# Nanobody changes against Ruminococcus ribosomal processing cysteine protease Prp

Target sequence: MTKVDFLLHDGLITGFTITDHAEYGEEGSDILCAAISSAAYMTVNTITDILGIVVGVEVKDGYMEVKLEEEDAPKAKTILDGFQLHIQGLKEEYDEFIKIKISEV

Starting nanobody, numbered sequentially along the chain: EVQLVESGGGLVQPGGSLRLSCVGSGRDFRIIGAGWYRQAPGQEPEFLARIGVRGRTTYADSVKGRFTISRDLAKSTVYLQMDYLKPEDTAVYYCNALFLYGEEDAWGQGTQVTVSS

The two are predicted to dock like this:
């Protein structure tokens, strides 16, 4: 089960963590993990390379953490809300495989 | 706090139509998925319809072809169009919805629909 935790402060997403998320080595059987990873990297790359915002990113086996400074969260609101919406859509199709948490920080 | 409010219920003659609305309110609030259920006195709750995050609709066999779920994302509103109403459709109708920042569906308090001559 992949857990996606969205960090909120004052009604804005300031970051997210993805845990129990294995990069599957085998094609076809791990399409959901690839979809989650692809969306997460598109989100991060848009923030860093298109919006020009410095973000804290930590990636290790089965774990990804992305954190923005509080001042920068409004600038990335659209892409972060879009990412949350995308993960909600995946959960609708793969309910038993994804857990979504909303954490106030 | 996020709240859902159903409206549009009432008394209607057999064969008539009603349109129920379910409106959400709250800070930075947007309905992204929603459903309708009903419960008649002495009966178990019955699933009627759902519209998913991606807009896909699902209907119970008992209402398929007569009821249509829809949503207006800009207004955070979900609708249930009910056509060709029958006395058997008499019940309290409830909506539930998932909000953009929600972990679980929220529920409304219900609206009465009565189909009678």

All structures and binding changes here are computed predictions, not measurements.

## Trial 1: G52L/L98Y/L100Y

G52L/L98Y/L100Y is predicted to weaken binding. In the parent, the starting nanobody, G52 in CDR2 grazes target E92. In CDR3, L98 grazes target Q88 and the L100 backbone hydrogen-bonds to target Q84. Larger side chains may crowd this helical face, but the variant cannot be placed reliably.

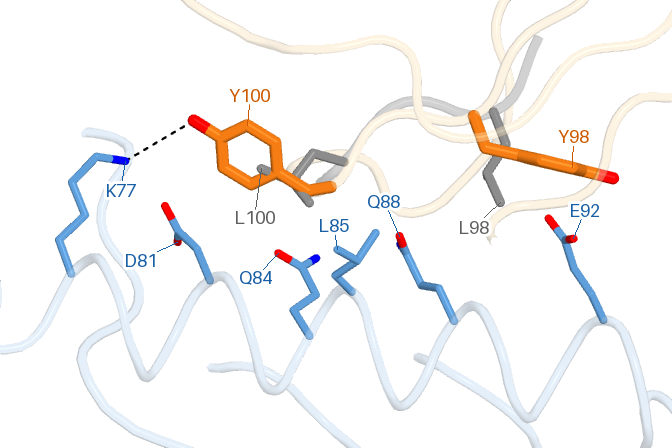
L100Y and L98Y near target D81, Q84, L85 and Q88, with old side chains gray, new ones orange and target residues blue. Dashes in these pictures mark polar contacts in a single prediction; only those that persist from model to model count as bonds in the text.

## Trial 2: R27H/L98Y

R27H/L98Y scores below the parent. R27 in CDR1 has no lasting contact to lose, and the variant's position is uncertain. L98Y recurs, so a ring beside target Q88 is a plausible but unproven cause.

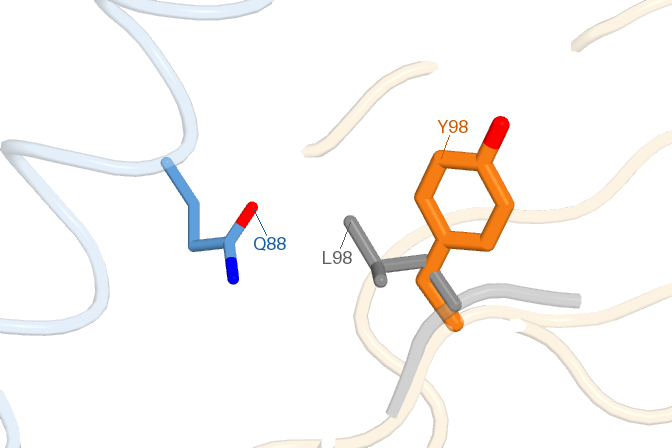
L98Y beside target Q88.

## Trial 3: G52D/E103R

With G52D/E103R, predicted affinity decreases sharply. E103 in CDR3 normally lies against target strand residues K101 and I102, hydrogen-bonding to the latter's backbone. No dependable pose emerges, but both changes could bring like charges together: arginine near target K101, aspartate near target E92.

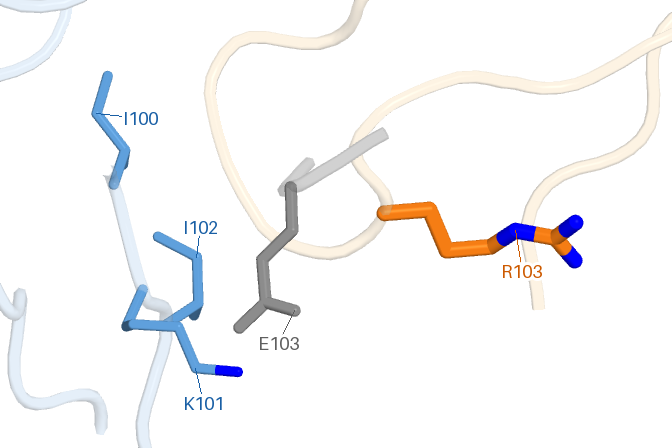
E103R near target I100, K101 and I102, with the variant laid onto the parent's pose.

## Trial 4: I32T/G52V

I32T/G52V is expected to hurt binding. I32 in CDR1 rests against target L85 and Q88, where a smaller, polar threonine would offer less hydrophobic surface. Valine also adds bulk near target E92. Without a trustworthy pose, either explanation remains open.

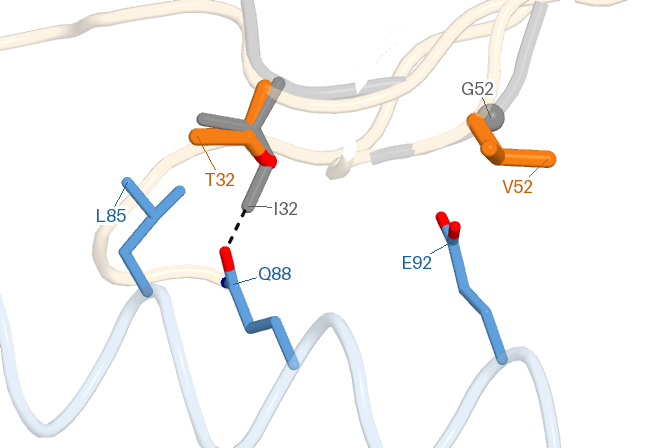
I32T and G52V near target L85, Q88 and E92.

## Trial 5: V53L/E103L

V53L/E103L is predicted to destabilize the complex. V53 in CDR2 fits against target Q88, G89 and E92, with a backbone hydrogen bond to E92. Leucine may fit less snugly there, and at 103 it lacks glutamate's hydrogen-bonding group. The new contacts are unresolved.

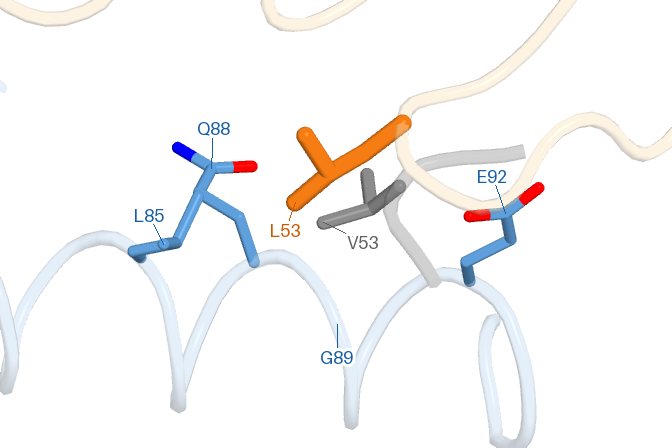
V53L near target L85, Q88, G89 and E92.

## Trial 6: D28Y/R56L

D28Y/R56L scores about level with the parent. In CDR1, Y28 lies against target D10 and G11, where aspartate only brushed G11, and R27 gains a salt bridge to target D10. In CDR2, L56 loses arginine's salt bridge to target E93. Gains and losses may cancel, and the parent stays.

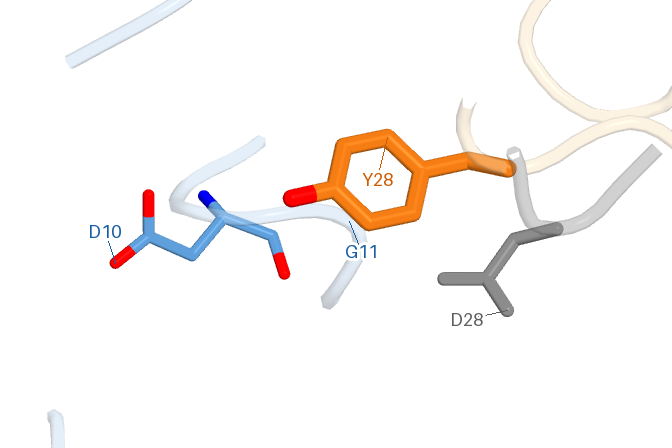
D28Y beside target D10 and G11.

## Trial 7: R54S/Y101T

R54S/Y101T is predicted to weaken binding greatly. R54 in CDR2 covers target G89, while Y101 in CDR3 lies against target L8, I13 and D81 and hydrogen-bonds to target K77 and D81. The variant has no reliable placement, but both replacements probably lack the reach for these contacts.

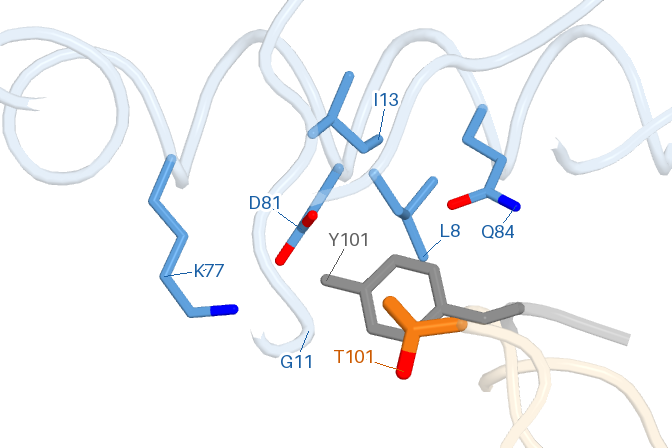
Y101T among target L8, I13, K77 and D81.

## Trial 8: G52S/L100R/Y101F

G52S/L100R/Y101F scores far below the parent. Phenylalanine keeps the ring but lacks the hydroxyl for bonding to target K77 and D81. Arginine adds charge near target Q84, and serine adds a side chain near target E92. The pose is too uncertain to apportion the loss.

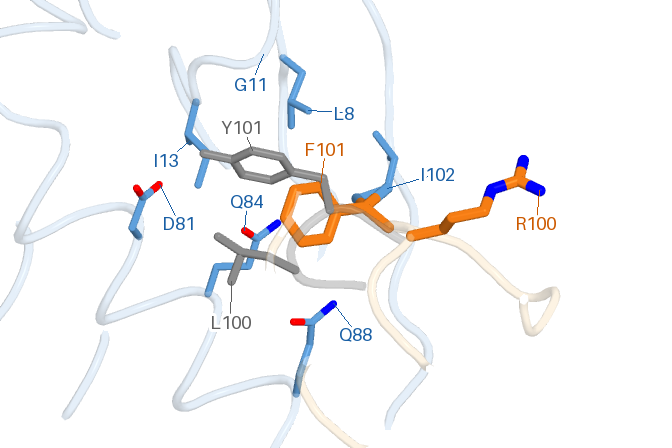
Y101F and L100R near target L8, I13, D81 and Q84.

## Trial 9: F29Y/G102E

With F29Y/G102E, predicted affinity increases, and this variant becomes the parent. Position 29 in CDR1 makes no consistent contact before or after. In CDR3, E102 gives up glycine's backbone hydrogen bond to target Q88 and only skims target Q84, Q88 and I102. Binder L100 now nestles against target Q84, so the loop may settle more favorably.

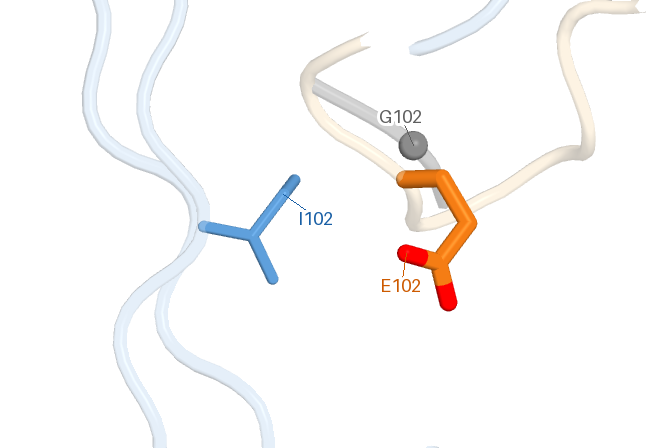
G102E beside target I102.

## Trial 10: D28G/E102L

D28G/E102L leaves predicted affinity essentially unchanged, and neither change is kept. Position 28 stays clear of the target, and L102 brushes target Q88 and I102 much as glutamate does. The negative charge at 102 seems dispensable.

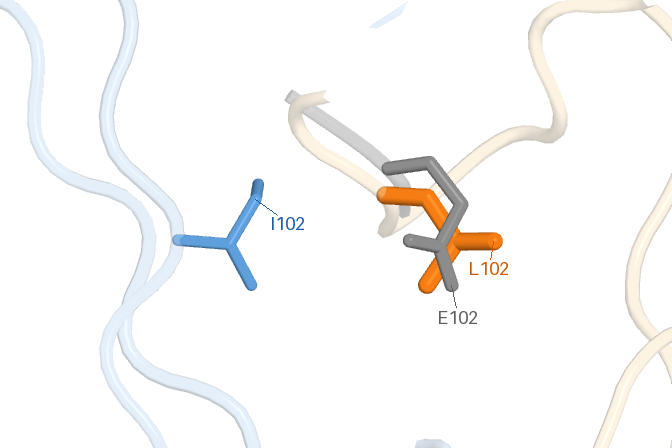
E102L beside target I102.

## Trial 11: R54H/Y101W

R54H/Y101W is predicted to destabilize the complex severely. In this parent, R54 both covers target G89 and forms a salt bridge with target E93, which a mostly neutral histidine is unlikely to maintain. Tryptophan may be too broad for tyrosine's site by target L8, I13 and D81. No credible pose is available to check either idea.

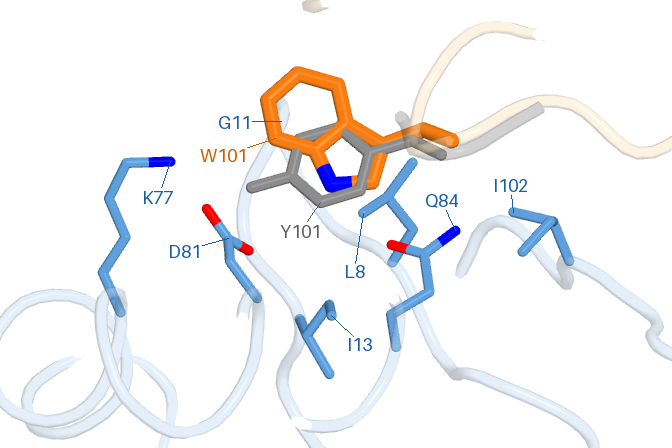
Y101W among target L8, I13, K77 and D81.

## Trial 12: I32V/Y101F/E102R

I32V/Y101F/E102R is expected to hurt binding badly. Valine trims the side chain facing target L85 and Q88, and arginine reverses the charge at lightly engaged 102. The placement is again uncertain, though a second large loss involving Y101F suggests that polar bonding near target D81 matters.

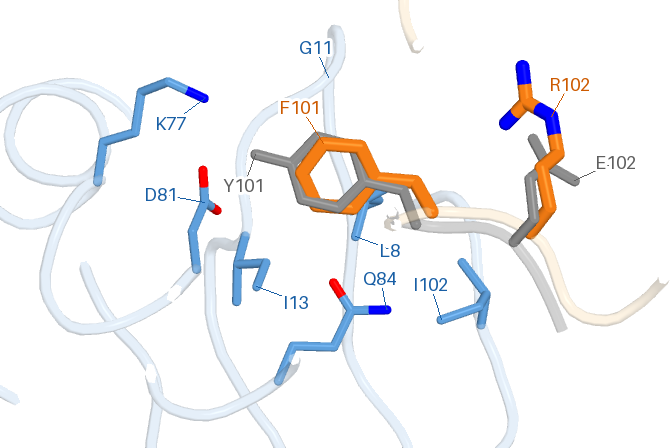
Y101F and E102R near target L8, I13, D81 and I102.

## Trial 13: D28G/G33S

D28G/G33S is predicted to strengthen binding, and both changes carry forward. Position 28 remains out of contact, while S33 just reaches target E92, which glycine does not. So light a touch explains little; an altered CDR1 conformation may contribute.

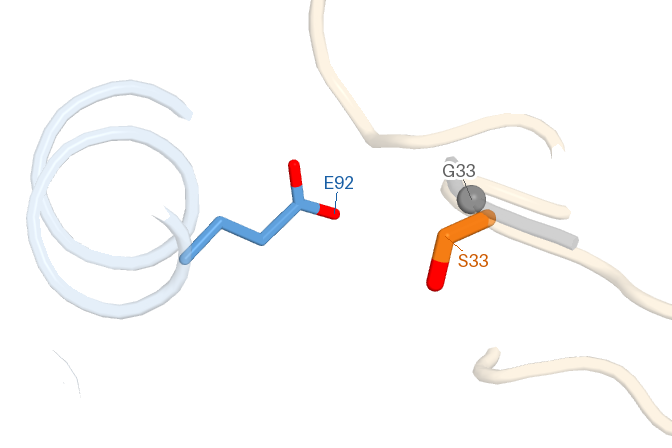
G33S beside target E92.

## Trial 14: G52P/E103K

Predicted affinity decreases steeply with G52P/E103K. Proline grazes target E92, as glycine does. K103, however, loses the close fit against target K101 and I102 and the hydrogen bond to the I102 backbone, merely skimming target Q88, I100 and I102. Lysine cannot accept a hydrogen bond and may repel target K101, although proline could also strain CDR2.

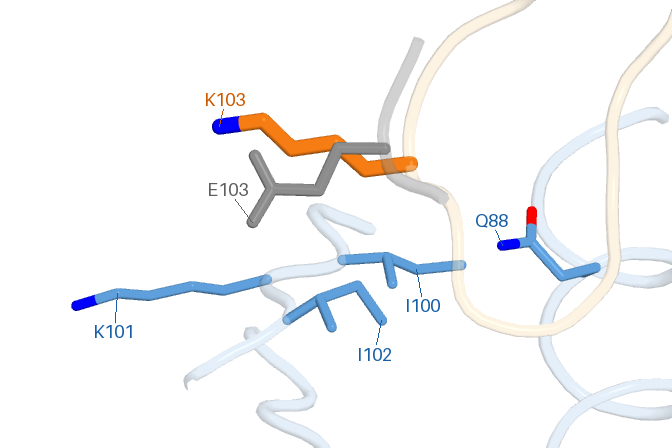
E103K near target Q88, I100, K101 and I102.

## Trial 15: Y29E/L98A/E103P

Y29E/L98A/E103P scores far below the parent. E29 and A98 lose light contacts with target L8 and Q88, respectively. P103 only brushes target I102, without glutamate's hydrogen bond. L100 regains its backbone bond to target Q84, but that apparently cannot offset losses that include the grip on the strand.

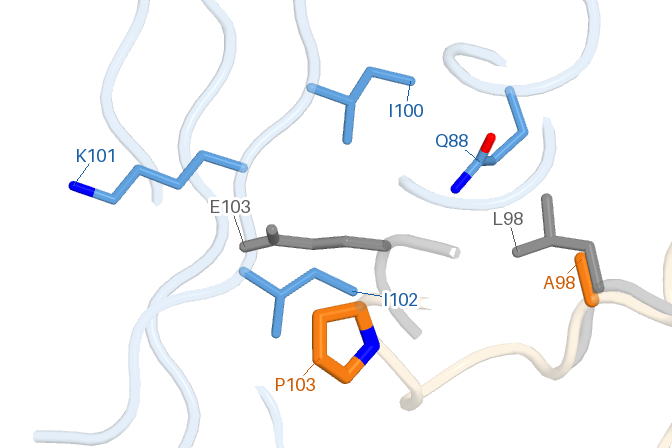
E103P and L98A near target Q88, K101 and I102.

## Trial 16: Y101R/E102Q/D105P

Y101R/E102Q/D105P is predicted to stabilize the complex and becomes the parent. R101 retains tyrosine's contact with target L8 and I13, forms a salt bridge with target D81, and hydrogen-bonds to target Q84 and the backbone of target G11. Its long, flexible chain and charged tip may supply what threonine, phenylalanine and tryptophan cannot, despite the like charge of nearby target K77.

Binder Y29 now hydrogen-bonds to that lysine. The Q102 and L100 backbones both bond to target Q88, and L100 also meets target L85. Position 105 in CDR3 stays off the target, though proline might stiffen the loop. No change can be credited alone.

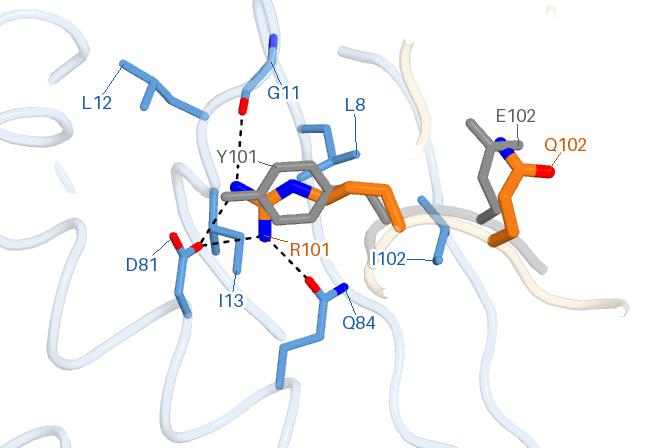
Y101R and E102Q near target L8, G11, I13, D81 and Q84.

## Trial 17: A34G/Q102A

A34G/Q102A is expected to help binding and is kept. Position 34 in CDR1 makes no lasting contact either way. A102 preserves the backbone hydrogen bond to target Q88, which evidently needs no long side chain. These contacts do not account for the gain.

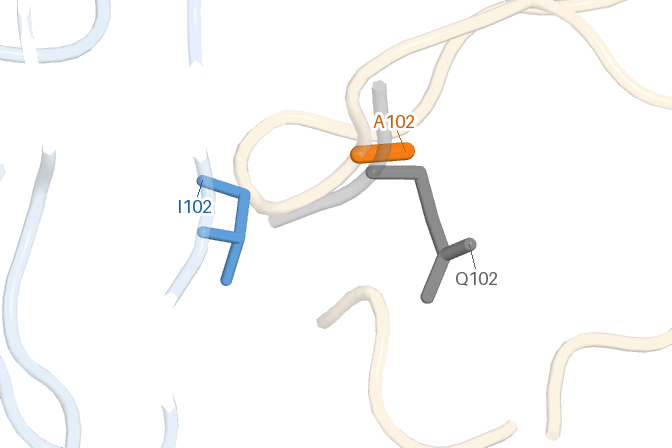
Q102A beside target I102.

## The resulting design

The last variant is the best overall, scoring far above the start with a confidently modelled interface. It carries D28G/F29Y/G33S/A34G/Y101R/G102A/D105P.

Final sequence: EVQLVESGGGLVQPGGSLRLSCVGSGRGYRIISGGWYRQAPGQEPEFLARIGVRGRTTYADSVKGRFTISRDLAKSTVYLQMDYLKPEDTAVYYCNALFLRAEEPAWGQGTQVTVSS

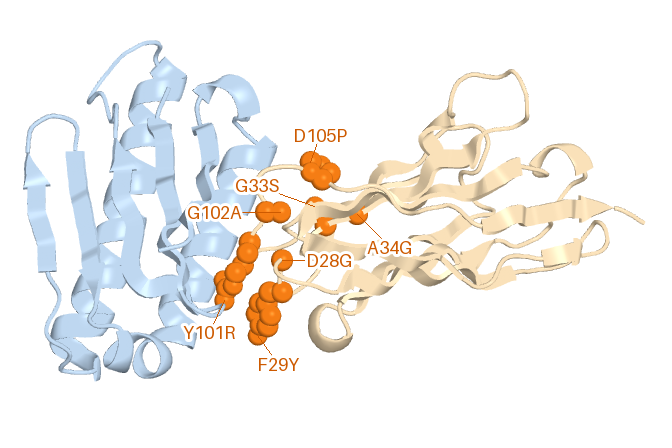
The final complex, with the target pale blue, the binder pale orange and side chains that differ from the start as orange spheres.

## What this target wants

The predictions favor nonpolar side chains on the target's helical face: binder I32 against L85 and Q88, V53 against L85 through E92, and L100 against D81, Q84 and L85. Backbone hydrogen bonds secure them, from binder 53 to target E92 and from binder 100 and 102 to target Q88. Alanine suffices at 102.

Binder 101 appears to need both reach and a polar tip, to cover target L8 and engage target D81. Tyrosine serves, and the best design has arginine. Binder 103 favors glutamate, beside target K101 and bonded to the backbone of target I102. At the edge, binder Y29 bonds to target K77 and R27 pairs with target E104.

The predictions discourage replacing binder G52, L98 or E103, shrinking I32 or R54, and putting threonine, phenylalanine or tryptophan at 101. Each was tried only alongside other changes, so these cautions are inferences.